The target is a DUF2794 domain-containing protein.

Target sequence: MQLIKSKAINYNDKDKVFFSKKELQIILQLYSKQVSCGTCRDYSIDNIKKKAVFSFFKSTFDKPLFQIEKKKDAKNILSFQFNLTYKQKIIETNVSITKILRRLDKRFEFFNKNKKG

Starting nanobody, numbered sequentially along the chain: QVQLVETGGGLVQAGGSLRLSCAASGRTISGYNMAWFRQAPGTEREFVALILVNGFTQYADSVKGRFVISRDNDKNMAYLQMNSLKSEDTAIYYCGAVSRDGSLRPGNLGSYQYWGQGTQVTVSS

All structures and binding outcomes here were computed rather than measured.

The first variant combined L50Y, L52F and R100Q, and its binding was expected to decrease relative to the starting design, which remained the template (the best design so far). In CDR2, F52 packed against target L24 and I45, which leucine had only grazed, but Y50 lost a faint contact with target Y43. In CDR3, Q100 still lay against target F18, while a backbone hydrogen bond with target N47 passed from binder position 100 to G102. Binder Q58 lost its hydrogen bond and packing with target Y43, which may have outweighed the gains, though no single edit could be blamed.

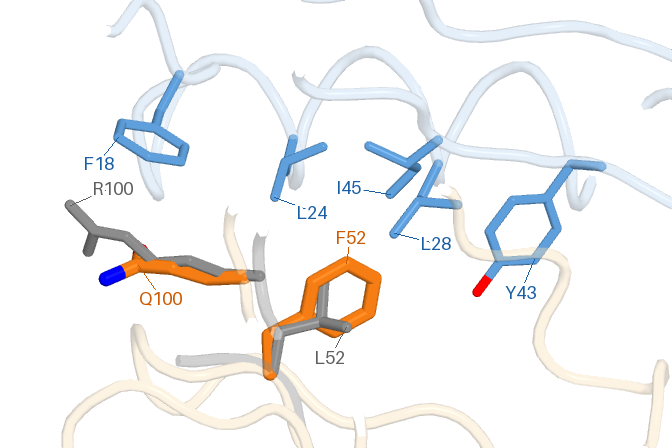
R100Q and L52F near target F18, L24 and I45, with old side chains gray, new ones orange and target residues blue. Each close-up shows one of several predicted models, with close polar atoms joined by dashes; the text counts only contacts that most of the models share.

With R105D applied, predicted binding was greatly reduced. This CDR3 arginine had packed against target D42, S44 and F57, forming a salt bridge with D42 and a hydrogen bond to the T60 backbone. The variant could not be placed reliably on the target. Aspartate probably offered too little packing surface and brought a negative charge near target D42.

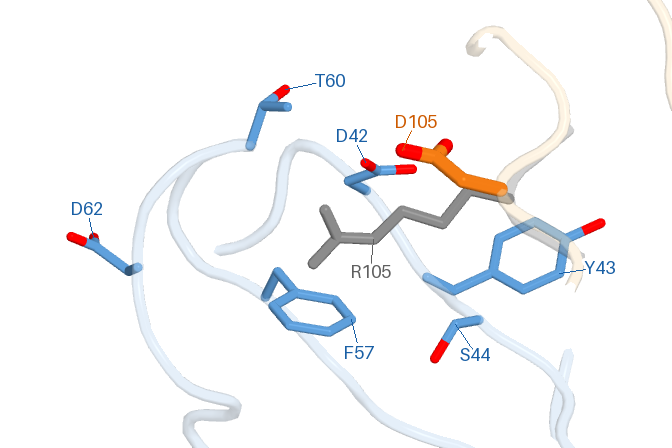
R105D laid onto the template's pose, with target D42, S44, F57 and T60.

The sequence containing F56M, Q58D and R105N was predicted to bind far more loosely. In the template, binder F56 rested against Q25 and L28 of a target helix, while binder Q58 and R105 engaged the target's strands. No dependable binding arrangement emerged, so the loss could not be divided among the edits.

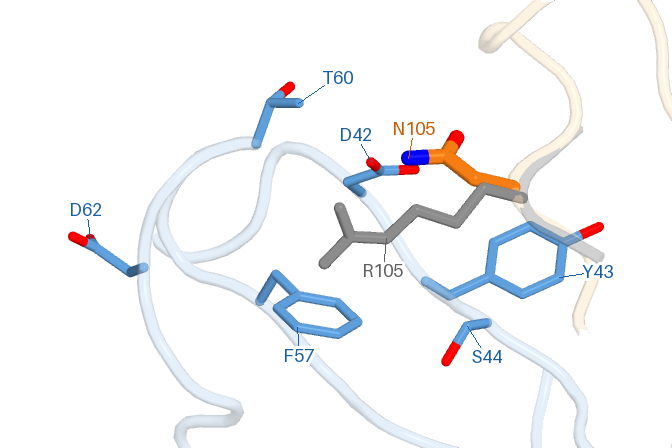
R105N laid onto the template's pose, with target D42, S44 and F57.

R105F made predicted binding stronger, and this variant became the template. Phenylalanine gave up the salt bridge and hydrogen bond but packed against target Y43, S44 and F57. This suggested that covering the partly aromatic patch mattered more than pairing charges. Elsewhere, binder F56 gained packing with target L24, and binder G102 replaced R100 as the backbone partner of target N47.

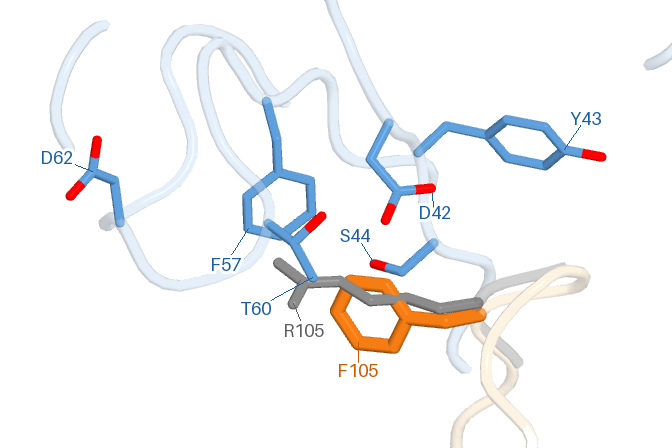
R105F beside target D42, Y43, S44 and F57.

For D101R, S103G and F105Y together, the computed verdict was much worsened binding. Binder D101 had formed a salt bridge with target K16, and binder S103 a hydrogen bond with target D46. The edits reversed the charge of the first, removed the hydroxyl of the second and added a hydroxyl to the ring at 105. Any of these might explain why the variant found no convincing position on the target.

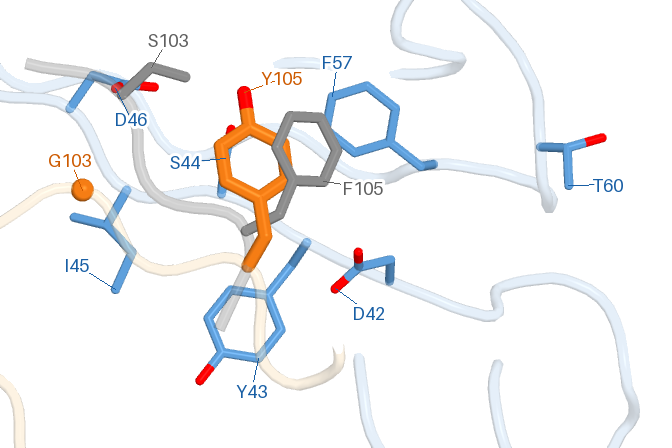
F105Y and S103G with target S44, D46 and F57.

The story with F105S was that it bound much worse in the prediction. Serine only brushed target Y43 and S44 and no longer reached F57, supporting the inference that this patch needs a large side chain to cover it.

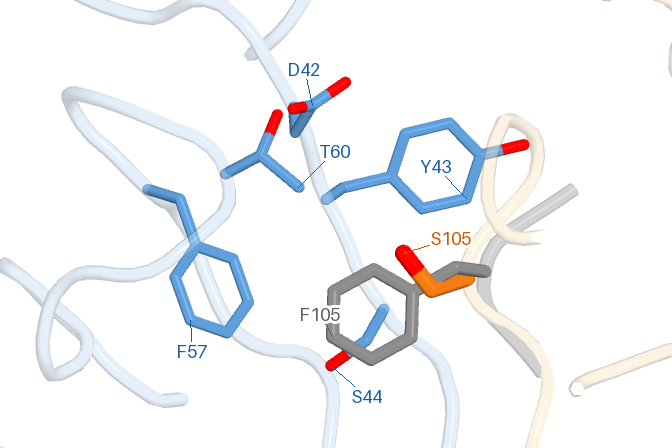
F105S beside target Y43, S44 and F57.

Once S99N was introduced, binding was expected to stay about level with the template, which was kept. This CDR3 serine had no consistent target contact, and asparagine merely grazed target I9, so the position appeared peripheral.

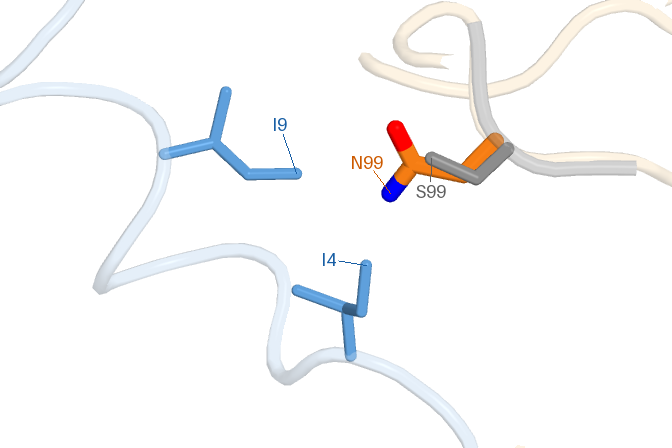
S99N with target I4 and I9.

With P106L applied, modelled binding was sharply reduced. Leucine packed against target Y43, as proline had, and its backbone now hydrogen bonded with that residue's backbone. Binder G107 also gained a backbone hydrogen bond to target D42. However, binder G102 lost its bond with target N47, and binder F105 its packing with target Y43. Proline restricts the backbone, so it may have held CDR3 in a shape worth more than the added bonds.

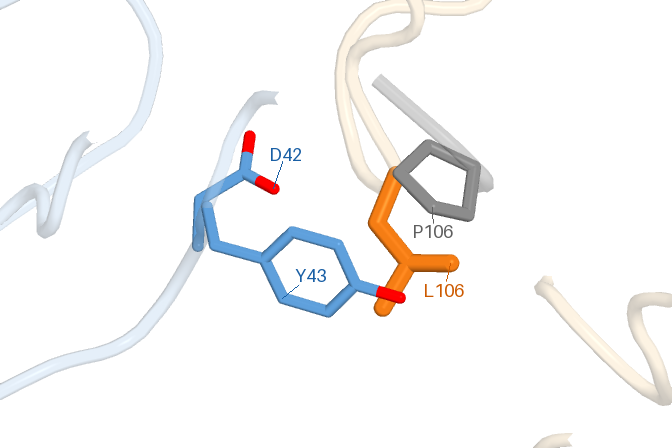
P106L beside target D42 and Y43.

The sequence containing T28S, Q58D and S99N was predicted to bind more tightly, and all three edits joined R105F in the template. Binder Q58 had by now been making only slight contact with target Y43, whereas D58 hydrogen bonded to it and packed against target L28. Binder positions 28 and 99 had no consistent contact before or after, and binder F105 lost its packing with target Y43. A carboxylate is a good acceptor for a tyrosine hydroxyl, making Q58D a plausible contributor, but it was never tested alone.

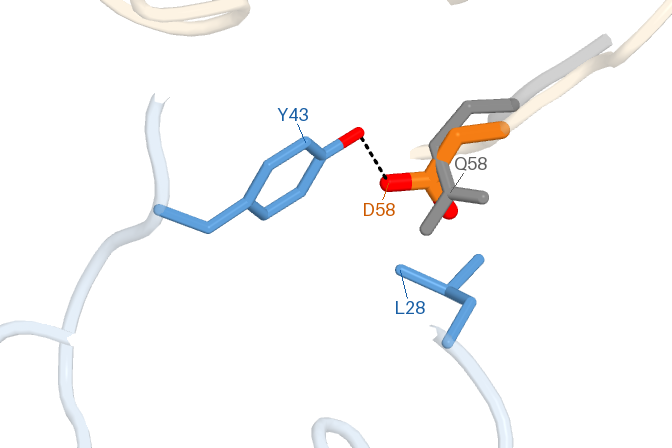
Q58D with target L28 and Y43.

F56Y made predicted binding far weaker. The phenylalanine had nestled against L24, Q25 and L28 on the target helix, and the tyrosine variant had no reliable placement. The only addition was a hydroxyl, which may have been too bulky or too polar for this leucine-lined surface.

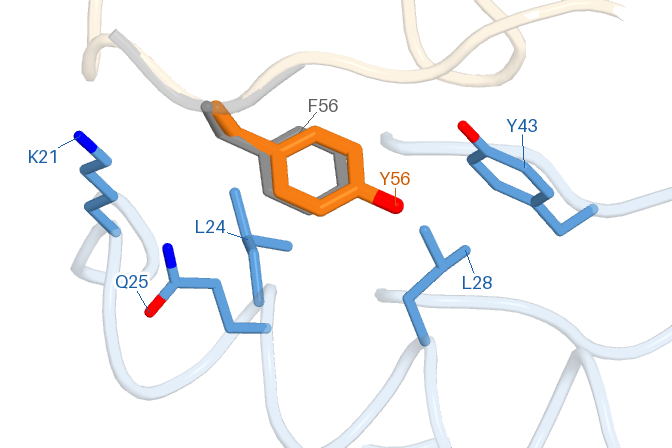
F56Y laid onto the template's pose, with target L24, Q25 and L28.

The computed verdict on G102L was greatly worsened binding. Glycine had made a backbone-to-backbone hydrogen bond with target N47, whereas leucine held no lasting contact and the binder shifted on the target. Glycine can adopt backbone angles that other residues resist, and the loop probably relied on that freedom.

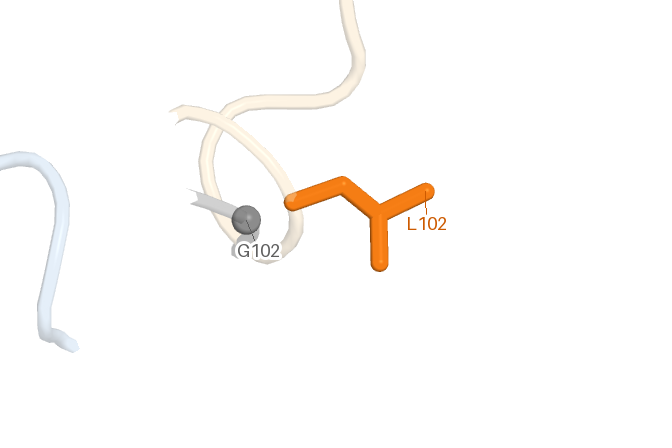
G102L, with the template binder laid onto the variant's pose.

As for the variant with L50Y, L104I and P106N, it was predicted to bind much worse. The contacts did not readily explain this. Binder Y50 and N106 both hydrogen bonded and packed with target Y43, and binder I104 kept the backbone bond with target I45. Binder F56 gained packing with target K21, while binder D58 lost it with target L28. Removing the proline may again have been costly, but its effect was not isolated.

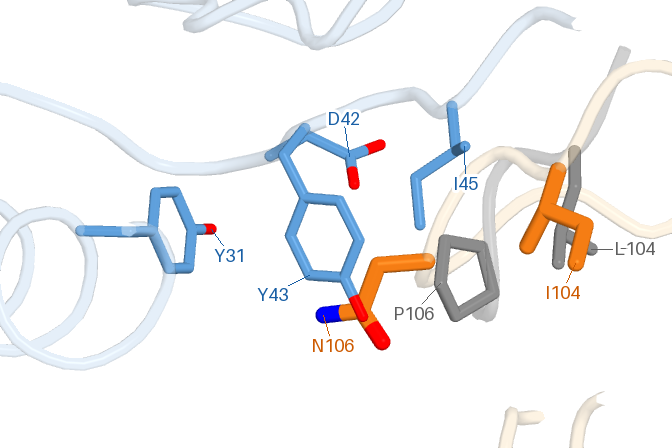
L104I and P106N with target D42, Y43 and I45.

Once G55A, F56S and D101E were introduced, binding was expected to fall far below the template's. Binder G55 had lightly touched target K21, F56 had covered the target helix, and D101 had paired with target K16. No trustworthy complex was obtained. Losing the aromatic ring was one plausible cause, although the added methyl or the longer acid could also have contributed.

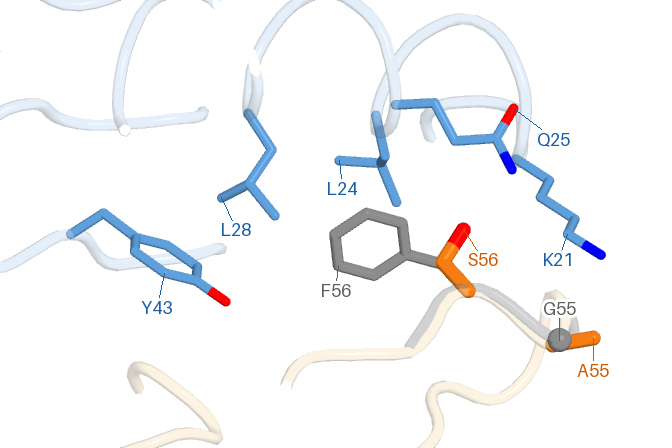
F56S and G55A laid onto the template's pose, with target K21, L24, Q25 and L28.

With F56I applied, predicted binding was heavily reduced, and the binder's position became uncertain. Isoleucine is hydrophobic, but it is shorter than phenylalanine and branches near the backbone. Together with F56Y, this suggested that target L24, Q25 and L28 favor the particular shape of a plain phenyl ring.

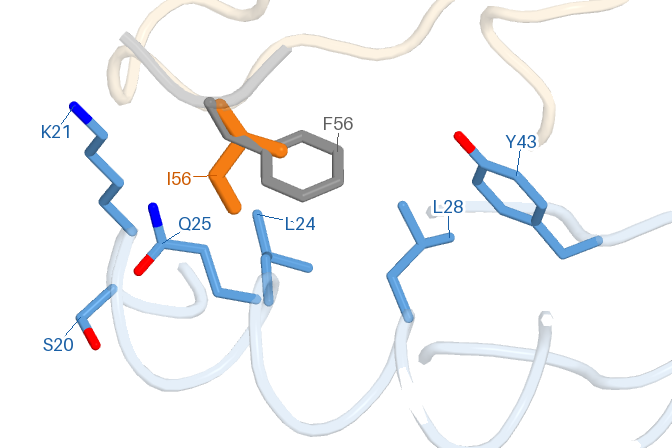
F56I laid onto the template's pose, with target L24, Q25 and L28.

The sequence containing D101S was predicted to bind far more loosely. Aspartate had packed against target K16 and formed a salt bridge with it, and the serine variant found no well-defined fit. Because this edit came alone, it pointed to the importance of that charge pair, which a short, neutral side chain cannot supply.

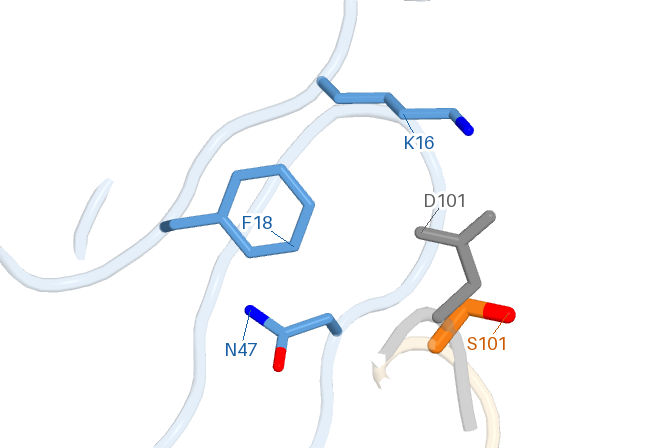
D101S laid onto the template's pose, with target K16, F18 and N47.

The best design overall carried T28S, Q58D, S99N and R105F. It was predicted to bind far better than the start, and its interface was modelled with confidence.

Final sequence: QVQLVETGGGLVQAGGSLRLSCAASGRSISGYNMAWFRQAPGTEREFVALILVNGFTDYADSVKGRFVISRDNDKNMAYLQMNSLKSEDTAIYYCGAVNRDGSLFPGNLGSYQYWGQGTQVTVSS

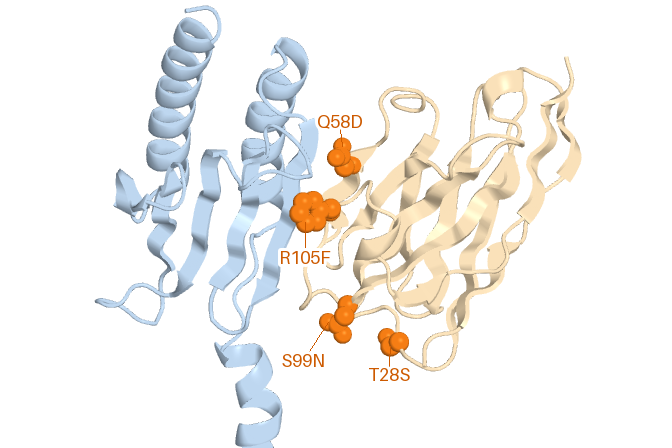
The whole final complex, with the target pale blue, the binder pale orange and side chains that differ from the start as orange spheres.

The predictions favored a binder that gripped this target through CDR2 and CDR3. In CDR2, that meant phenylalanine at 56 against the target helix and, less certainly, aspartate at 58 bonding to target Y43. In CDR3, it meant aspartate at 101 for target K16, glycine at 102 for the backbone bond with target N47, phenylalanine at 105 over target S44 and F57, and proline at 106 against target Y43. Binder S103 and L104 added hydrogen bonds to target D46 and I45, though neither was edited alone. The predictions argued against tyrosine or isoleucine at 56, losing the negative charge at 101, bulk at 102, small polar or acidic side chains at 105, and replacing the proline at 106, even when new hydrogen bonds appeared in exchange.